# Mutating a nanobody against ureidoglycolate hydrolase

The target is ureidoglycolate hydrolase from Streptophytina.

Target sequence, possibly a single domain of the protein: MRLRDRPLGFNRITHHARVTQCLGAVGGQPWFLGVAPPSLVQGDGGDDDDEGVQRGAAGQRYRPPEPGAVRVFVMEGAVVVKLHAGTWHAGPLFAQPCMDFFNLELQDTNVVDHTTHNFAQSDGAVFEIEDAHS

Starting nanobody, numbered sequentially along the chain: QVQLVESGGGLVQPGGSLRLSCAASGFTVSDKEMSWVRQAPGEGFEWVSSINNRGKIKDGDSAKGRFTTSRDDAKNTLYLQMSNLQPEDTGVYYCATLDIYTWDEDDDSWGQGTQVTVSS

Co-folded model of the target and the binder:
Amino acid sequence: MRLRDRPLGFNRITHHARVTQCLGAVGGQPWFLGVAPPSLVQGDGGDDDDEGVQRGAAGQRYRPPEPGAVRVFVMEGAVVVKLHAGTWHAGPLFAQPCMDFFNLELQDTNVVDHTTHNFAQSDGAVFEIEDAHS
Amino acid sequence: QVQLVESGGGLVQPGGSLRLSCAASGFTVSDKEMSWVRQAPGEGFEWVSSINNRGKIKDGDSAKGRFTTSRDDAKNTLYLQMSNLQPEDTGVYYCATLDIYTWDEDDDSWGQGTQVTVSS
Repeated sequence: MRLRDRPLGFNRITHHARVTQCLGAVGGQPWFLGVAPPSLVQGDGGDDDDEGVQRGAAGQRYRPPEPGAVRVFVMEGAVVVKLHAGTWHAGPLFAQPCMDFFNLELQDTNVVDHTTHNFAQSDGAVFEIEDAHS
Repeated sequence: QVQLVESGGGLVQPGGSLRLSCAASGFTVSDKEMSWVRQAPGEGFEWVSSINNRGKIKDGDSAKGRFTTSRDDAKNTLYLQMSNLQPEDTGVYYCATLDIYTWDEDDDSWGQGTQVTVSS
């Protein structure tokens, strides 16, 4: 975080299984969010096709997201993003030295309902944000 | 109890070379993504170079072409070979268990730093 010349990017992505999360920047400066669709797996019984299924921090079953499903969005202004339960995200990411965010979630969500997938470990993949438009 | 101890800093003239070492204990250095970070007098921290757990190195702009990061797994030690040092490279150099692509965690361990001073 106060680290000059650090690349803007991510190598891991997180979901919360039990809540919707709302996230927005105070002051409206640009920031970025990587997202991937939810990959929660229904049912816990009977059928034995459990290949690739993991259990998350809240006990939920999911399949790890594919690197190709990741999309990166830029947010500006008075924008609040709603992340439905199970939606994968990385961020907020920003180039500014600091930013303040409104973040609405359950009190202990980041302790008990925080499931991370590490693309660097699983796929050797890193996502870099190359904002060369100006 | 993770410990990182930097050494090898000192006073050097412009154009000179130094080799910094970072001895790690309490964990296996090859299991973590490791970084060199520096702080010039009166400035914030600047990322210098990193090596990931697969041995891939990434250099910041200040390090490209002059500094080489390496790791000796048998000694559990990280190195920074610095060459062609200039006065603007003066500062305290730290090694850290810092993944430059982590956006959601602050579980970094840092050493105490080693002073590098480049002056006539």

All structures and binding outcomes here are computer predictions, not measurements.

1. What happens when W103Q replaces a tryptophan in the nanobody's CDR3 loop with glutamine? Predicted binding is greatly reduced. In the parent sequence, W103 lies against target residues T14, H89, A90, G91 and L93 and forms a hydrogen bond to the backbone of target R12. Glutamine can also donate a hydrogen bond, but it has nothing like the broad, flat surface of an indole ring. The mutant cannot be placed on the target with confidence, so lost packing is a likely cause that can only be inferred from the parent's contacts. W103 stays.

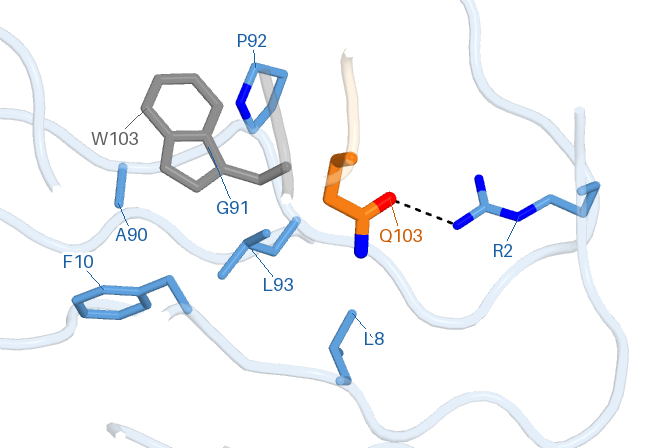
W103Q is shown near target F10, A90, G91 and L93, with the old side chain in gray, the new one in orange and target residues in blue. In every panel, a dashed line is a polar contact in that particular model; the text counts only contacts that most of the models share.

2. How does the neighboring CDR3 position respond to T102I, which trades a small polar side chain for a hydrophobic one? The mutant is a poorer predicted binder. Position 102 keeps its backbone hydrogen bond to target R6, and the isoleucine adds packing against target R12. Next door, however, binder W103 loses its hydrogen bond to the R12 backbone and its contact with target T14 and H89, and engages target L8 and G9 instead. Binder F45 also picks up contact with target L3. The shift of the tryptophan may cost more than these additions return, and the mutation is dropped.

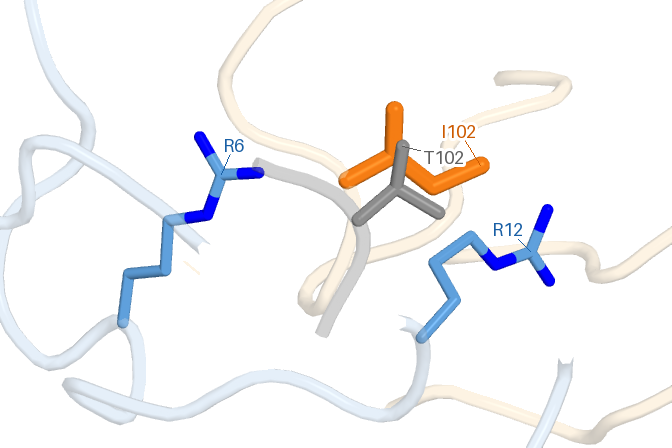
T102I is shown with target R6 and R12.

3. Can leucine stand in for a CDR3 tyrosine, as in Y101L? The calculation strongly disfavors it. Binder Y101 nestles among target P7, G9, F10, N11, V126 and E128, and makes a hydrogen bond to E128. Leucine is hydrophobic, but it is shorter and branched, and the mutant has no reliable bound arrangement. Because the ring and the hydroxyl disappear together, this mutant alone cannot tell us which matters more. The parent sequence is kept.

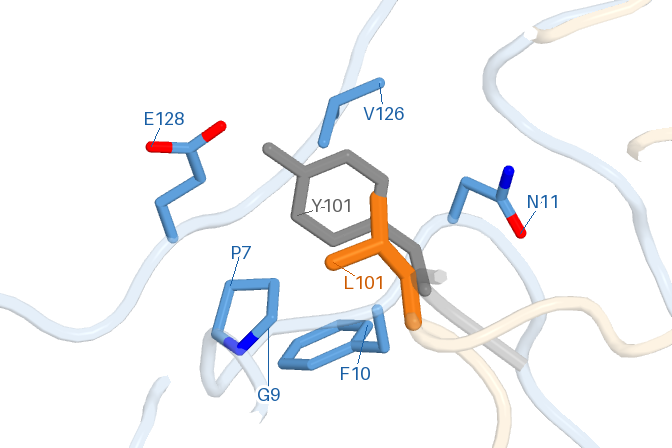
Y101L is shown among target P7, G9, F10, N11, V126 and E128.

4. What about Y101H, which offers both an aromatic ring and a hydrogen-bonding group at that position? This is a far poorer predicted binder than the parent sequence. Histidine could in principle bond to target E128 as tyrosine does, but no dependable complex emerges. Its ring is smaller and more polar, and probably a weaker match for the nonpolar surfaces of target P7, F10 and V126. Aromatic character alone seems insufficient, and the mutation is set aside.

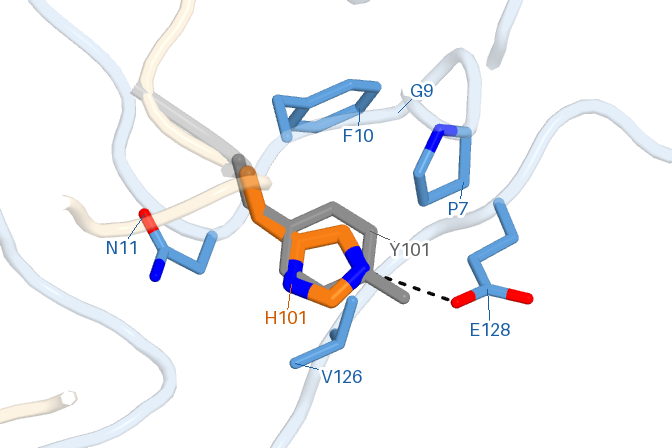
Y101H is shown with target P7, F10, V126 and E128.

5. Does the charge on CDR3 residue D104 matter, given that D104N keeps nearly the same shape? Predicted binding is sharply reduced. The aspartate forms a hydrogen bond with target H114 in the parent sequence, whereas the mutant's position on the target is uncertain. A carboxylate may be a better partner for that histidine than a neutral amide, or it may help hold the loop in shape. The contact alone does not clearly explain so large an effect. D104 is retained.

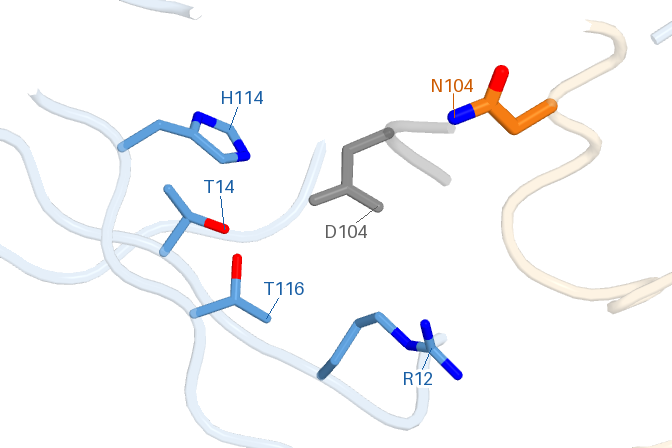
D104N is laid onto the earlier design's pose beside target R12, T14, H114 and T116.

6. How does W103Y fare, exchanging one aromatic side chain in CDR3 for another? It is disfavored by the calculation, though less severely than glutamine was. The mutant yields no trustworthy pose to compare with the tryptophan's spread across target T14, H89, A90, G91 and L93. A tyrosine ring plausibly recovers some of that packing, but it is smaller and places its hydrogen-bond donor differently. The parent sequence keeps its tryptophan.

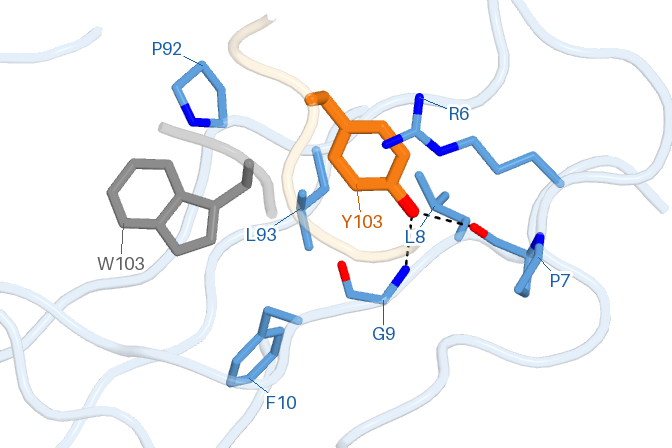
W103Y is shown near target R6 through F10, P92 and L93.

7. Over in CDR2, what does R54Q do? Predicted binding is reduced. Binder R54 makes hydrogen bonds to the backbone of target A120 and Q121, in a short helix, while the glutamine makes no lasting contact with the target. Arginine's length and its hydrogen-bond donors suit it to reaching backbone carbonyls, but one substitution cannot establish that losing those bonds causes the decline. The mutation is not carried forward.

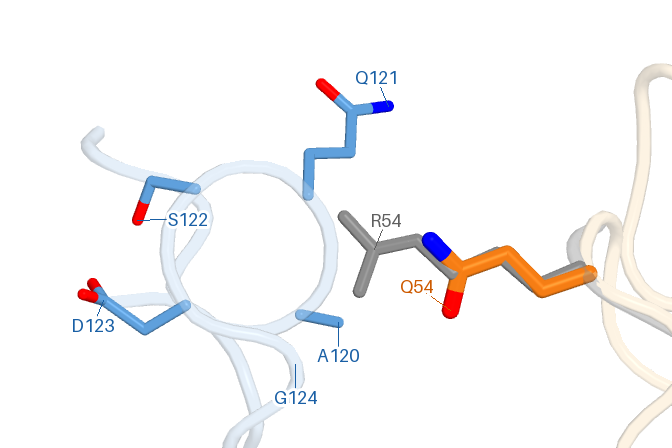
R54Q is shown beside target A120 through G124.

8. What follows when R54G in CDR2 is combined with Y101K in CDR3? The double mutant is a much poorer predicted binder, and it has no convincing placement on the target. Glycine removes the side chain that reached target A120 and Q121. Lysine puts a flexible, charged chain where a ring lay against target P7, F10 and V126, and the chance of pairing with target E128 evidently does not rescue the design. The earlier results at position 101 make Y101K a suspect, but the two effects cannot be separated here. Neither mutation is kept.

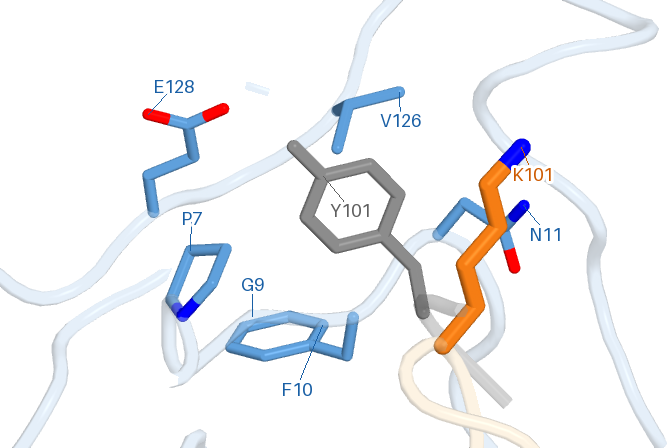
Y101K is shown among target P7, G9, F10, N11, V126 and E128.

9. What if the CDR2 arginine alone becomes a serine, in R54S? Predicted binding is essentially unchanged. Like glutamine, serine gives up the hydrogen bonds to target A120 and Q121 and finds no stable partner, while framework residue F45 of the binder gains contact with target L3. The arginine's bonds therefore appear dispensable, and their loss is not enough to explain R54Q. The contacts leave it unclear why serine is tolerated when glutamine is not. With no gain, the parent sequence stays as it is.

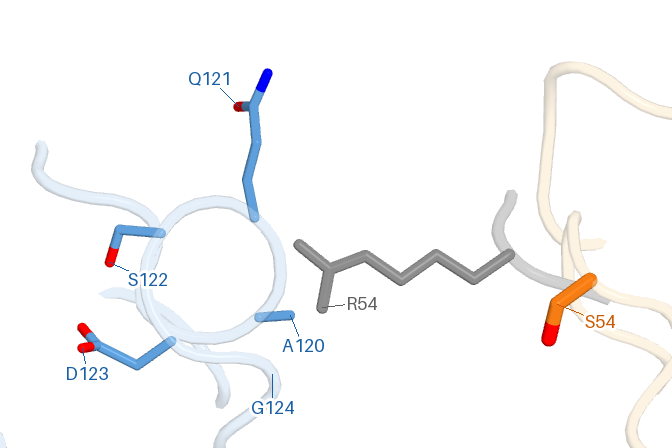
R54S is shown with target A120, Q121, S122, D123 and G124.

10. What is the effect of Y101F, which removes only the hydroxyl from the CDR3 tyrosine? The mutant is a better predicted binder. Phenylalanine keeps the packing against target P7, G9, F10, N11, V126 and E128. The hydrogen bond to E128 goes, but one forms between the backbones of binder F101 and target N11, and binder W103 gains packing against target R12. Read alongside the leucine and histidine mutants, this suggests that the six-membered ring is what the site needs, and that it may settle more comfortably without the hydroxyl. Y101F enters the parent sequence.

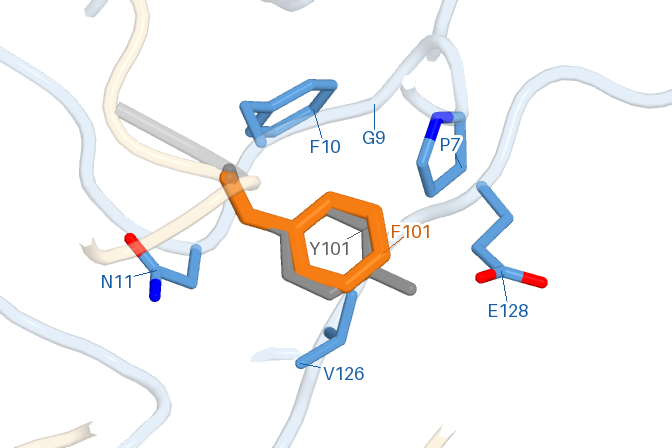
Y101F is shown with target P7, G9, F10, N11, V126 and E128.

11. Does E33S, a change from glutamate to serine in CDR1, make a difference? It is favored by the calculation. Neither residue has a persistent contact with the target, so the contacts do not explain the gain. Removing a charge or shortening a side chain could influence how the nearby binding loops sit, but that is conjecture. The parent sequence now carries E33S and Y101F.

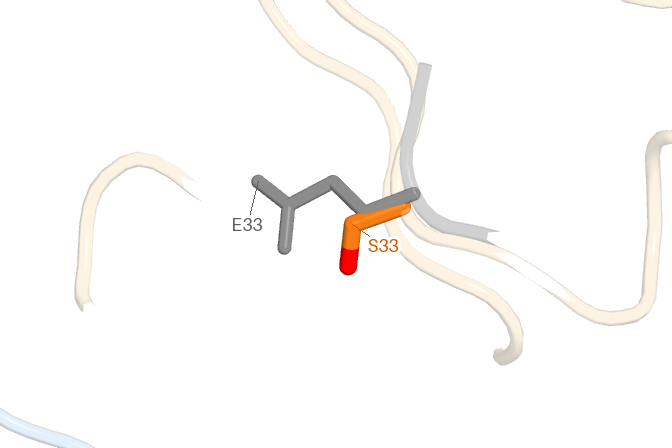
E33S is shown with no target residue close enough to be drawn.

12. How does K56R, an exchange of one positive side chain for another in CDR2, compare with the parent sequence? Predicted binding stays about level. The lysine has no regular partner on the target, and the arginine only grazes target G124. Keeping the charge and adding a glancing contact at the edge of the interface probably changes too little to matter. K56 remains.

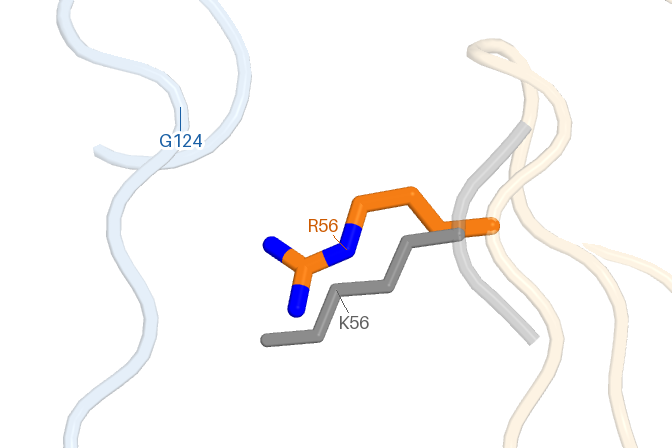
K56R is shown next to target G124.

13. With E33S and Y101F in place, how does the CDR3 mutation W103Q fare now? Once again it is heavily disfavored by the calculation. In this parent sequence, the tryptophan covers target F10, R12, T14, H89, A90, G91 and L93 and bonds to the R12 backbone. This time the mutant's contacts can be read, and glutamine retains only the packing against L93. That supports the earlier inference that the large ring bridges target strands and loops that a slim polar side chain cannot span. W103 is kept.

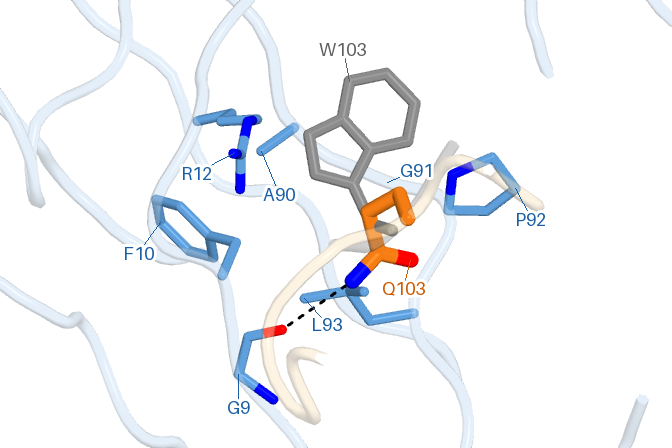
W103Q is shown near target F10, R12, A90, G91 and L93.

14. What comes of pairing N53I in CDR2 with T102Q in CDR3? Predicted binding is improved. Binder N53 has no consistent target contact, and the isoleucine just brushes target Q121. In the current parent sequence, T102 makes a backbone hydrogen bond to target R6 and both bonds to and rests against target R12, and glutamine preserves all of this. A polar side chain can offer that arginine a hydrogen bond, which the side chain in T102I could not. Still, the contacts change very little, and neither mutation is tested alone, so the gain belongs to the pair. Both join the parent sequence.

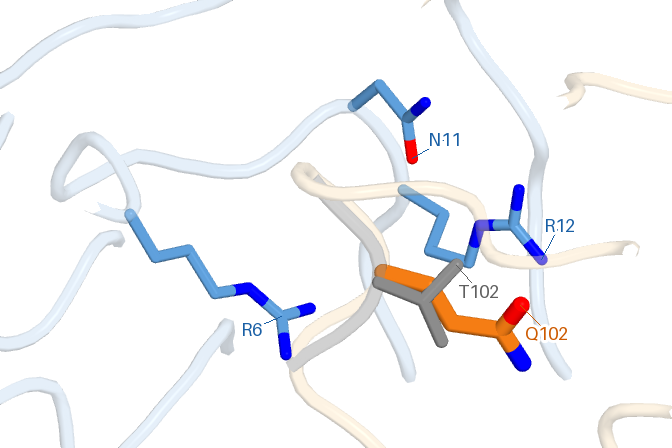
T102Q is shown with target R6, N11 and R12.

15. What does a compact hydrophobic side chain do in place of the CDR3 tryptophan, in W103V? It makes a poorer predicted binder. The tryptophan's packing against target F10, R12, T14, H89, A90 and G91 is lost, as is its hydrogen bond to the R12 backbone. Valine makes only faint contact with target G9 and L93. Hydrophobicity without reach appears insufficient for this wide patch, and the parent sequence is retained.

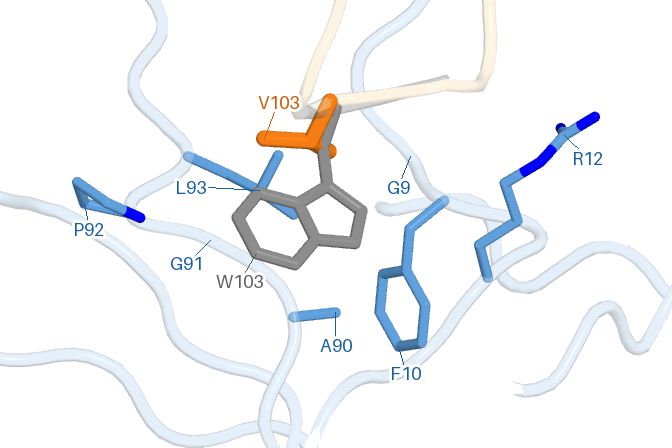
W103V is shown near target G9, F10, R12, A90, G91 and L93.

16. How does the design respond to F101S, which puts a small polar residue at this CDR3 position? Predicted binding is reduced by a wide margin. Binder F101 sits against target P7, G9, F10, N11, V126 and E128, whereas the serine mutant cannot be positioned reliably. Serine still has the backbone atoms that bond to target N11, but the ring is probably needed to fill the site and hold that backbone in place. F101 stays.

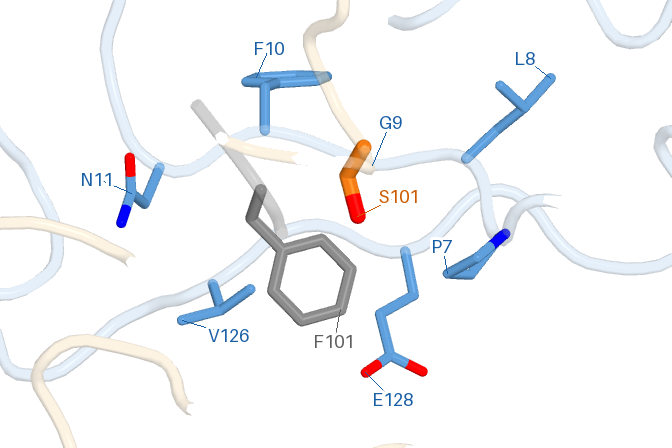
F101S is shown with target P7 through N11, V126 and E128.

The best design overall is the mutant from step 14, which carries E33S, N53I, Y101F and T102Q. It is a far better predicted binder than the starting nanobody, and its interface is modelled with confidence.

Final sequence: QVQLVESGGGLVQPGGSLRLSCAASGFTVSDKSMSWVRQAPGEGFEWVSSINIRGKIKDGDSAKGRFTTSRDDAKNTLYLQMSNLQPEDTGVYYCATLDIFQWDEDDDSWGQGTQVTVSS

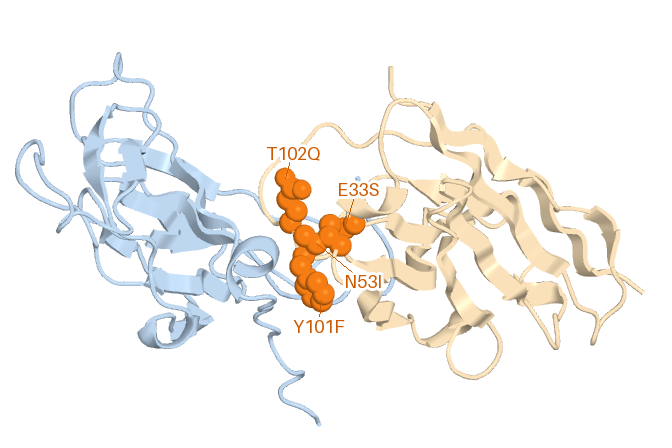
The whole final complex is shown with the target in pale blue, the binder in pale orange and the side chains that differ from the start as orange spheres.

What the predictions favor against this target is, above all, a pair of aromatic anchors in CDR3. Binder position 101 does best with phenylalanine, lying against target P7, F10, V126 and their neighbors. Tyrosine is second best, while leucine, histidine and serine are strongly disfavored. Position 103 calls for tryptophan, which reaches from target R12 and T14 across to H89, A90 and G91, and glutamine, tyrosine and valine all fall short.

Around these anchors, the predictions favor polar side chains. Binder D99 forms a salt bridge with target R12, and the backbones of binder residues 99, 100 and 102 hold target R6. Threonine or glutamine suits position 102, where isoleucine is best avoided. Aspartate is much preferred to asparagine at 104, even though its bond to target H114 is not among the final contacts. Serine at 33 helps for reasons the contacts do not reveal, isoleucine at 53 is supported only together with Q102, and position 54 accepts arginine or serine better than glutamine.

The rest of the modelled interface is untested by mutation. Binder framework residues V37, F45 and W47 gather around target L3, binder E43 and E46 form salt bridges with target R4, and binder K58 pairs with target E128. These hydrophobic and charged matches are reasonable to preserve, but the clearest warning from the predictions is against giving up the rings of F101 and W103.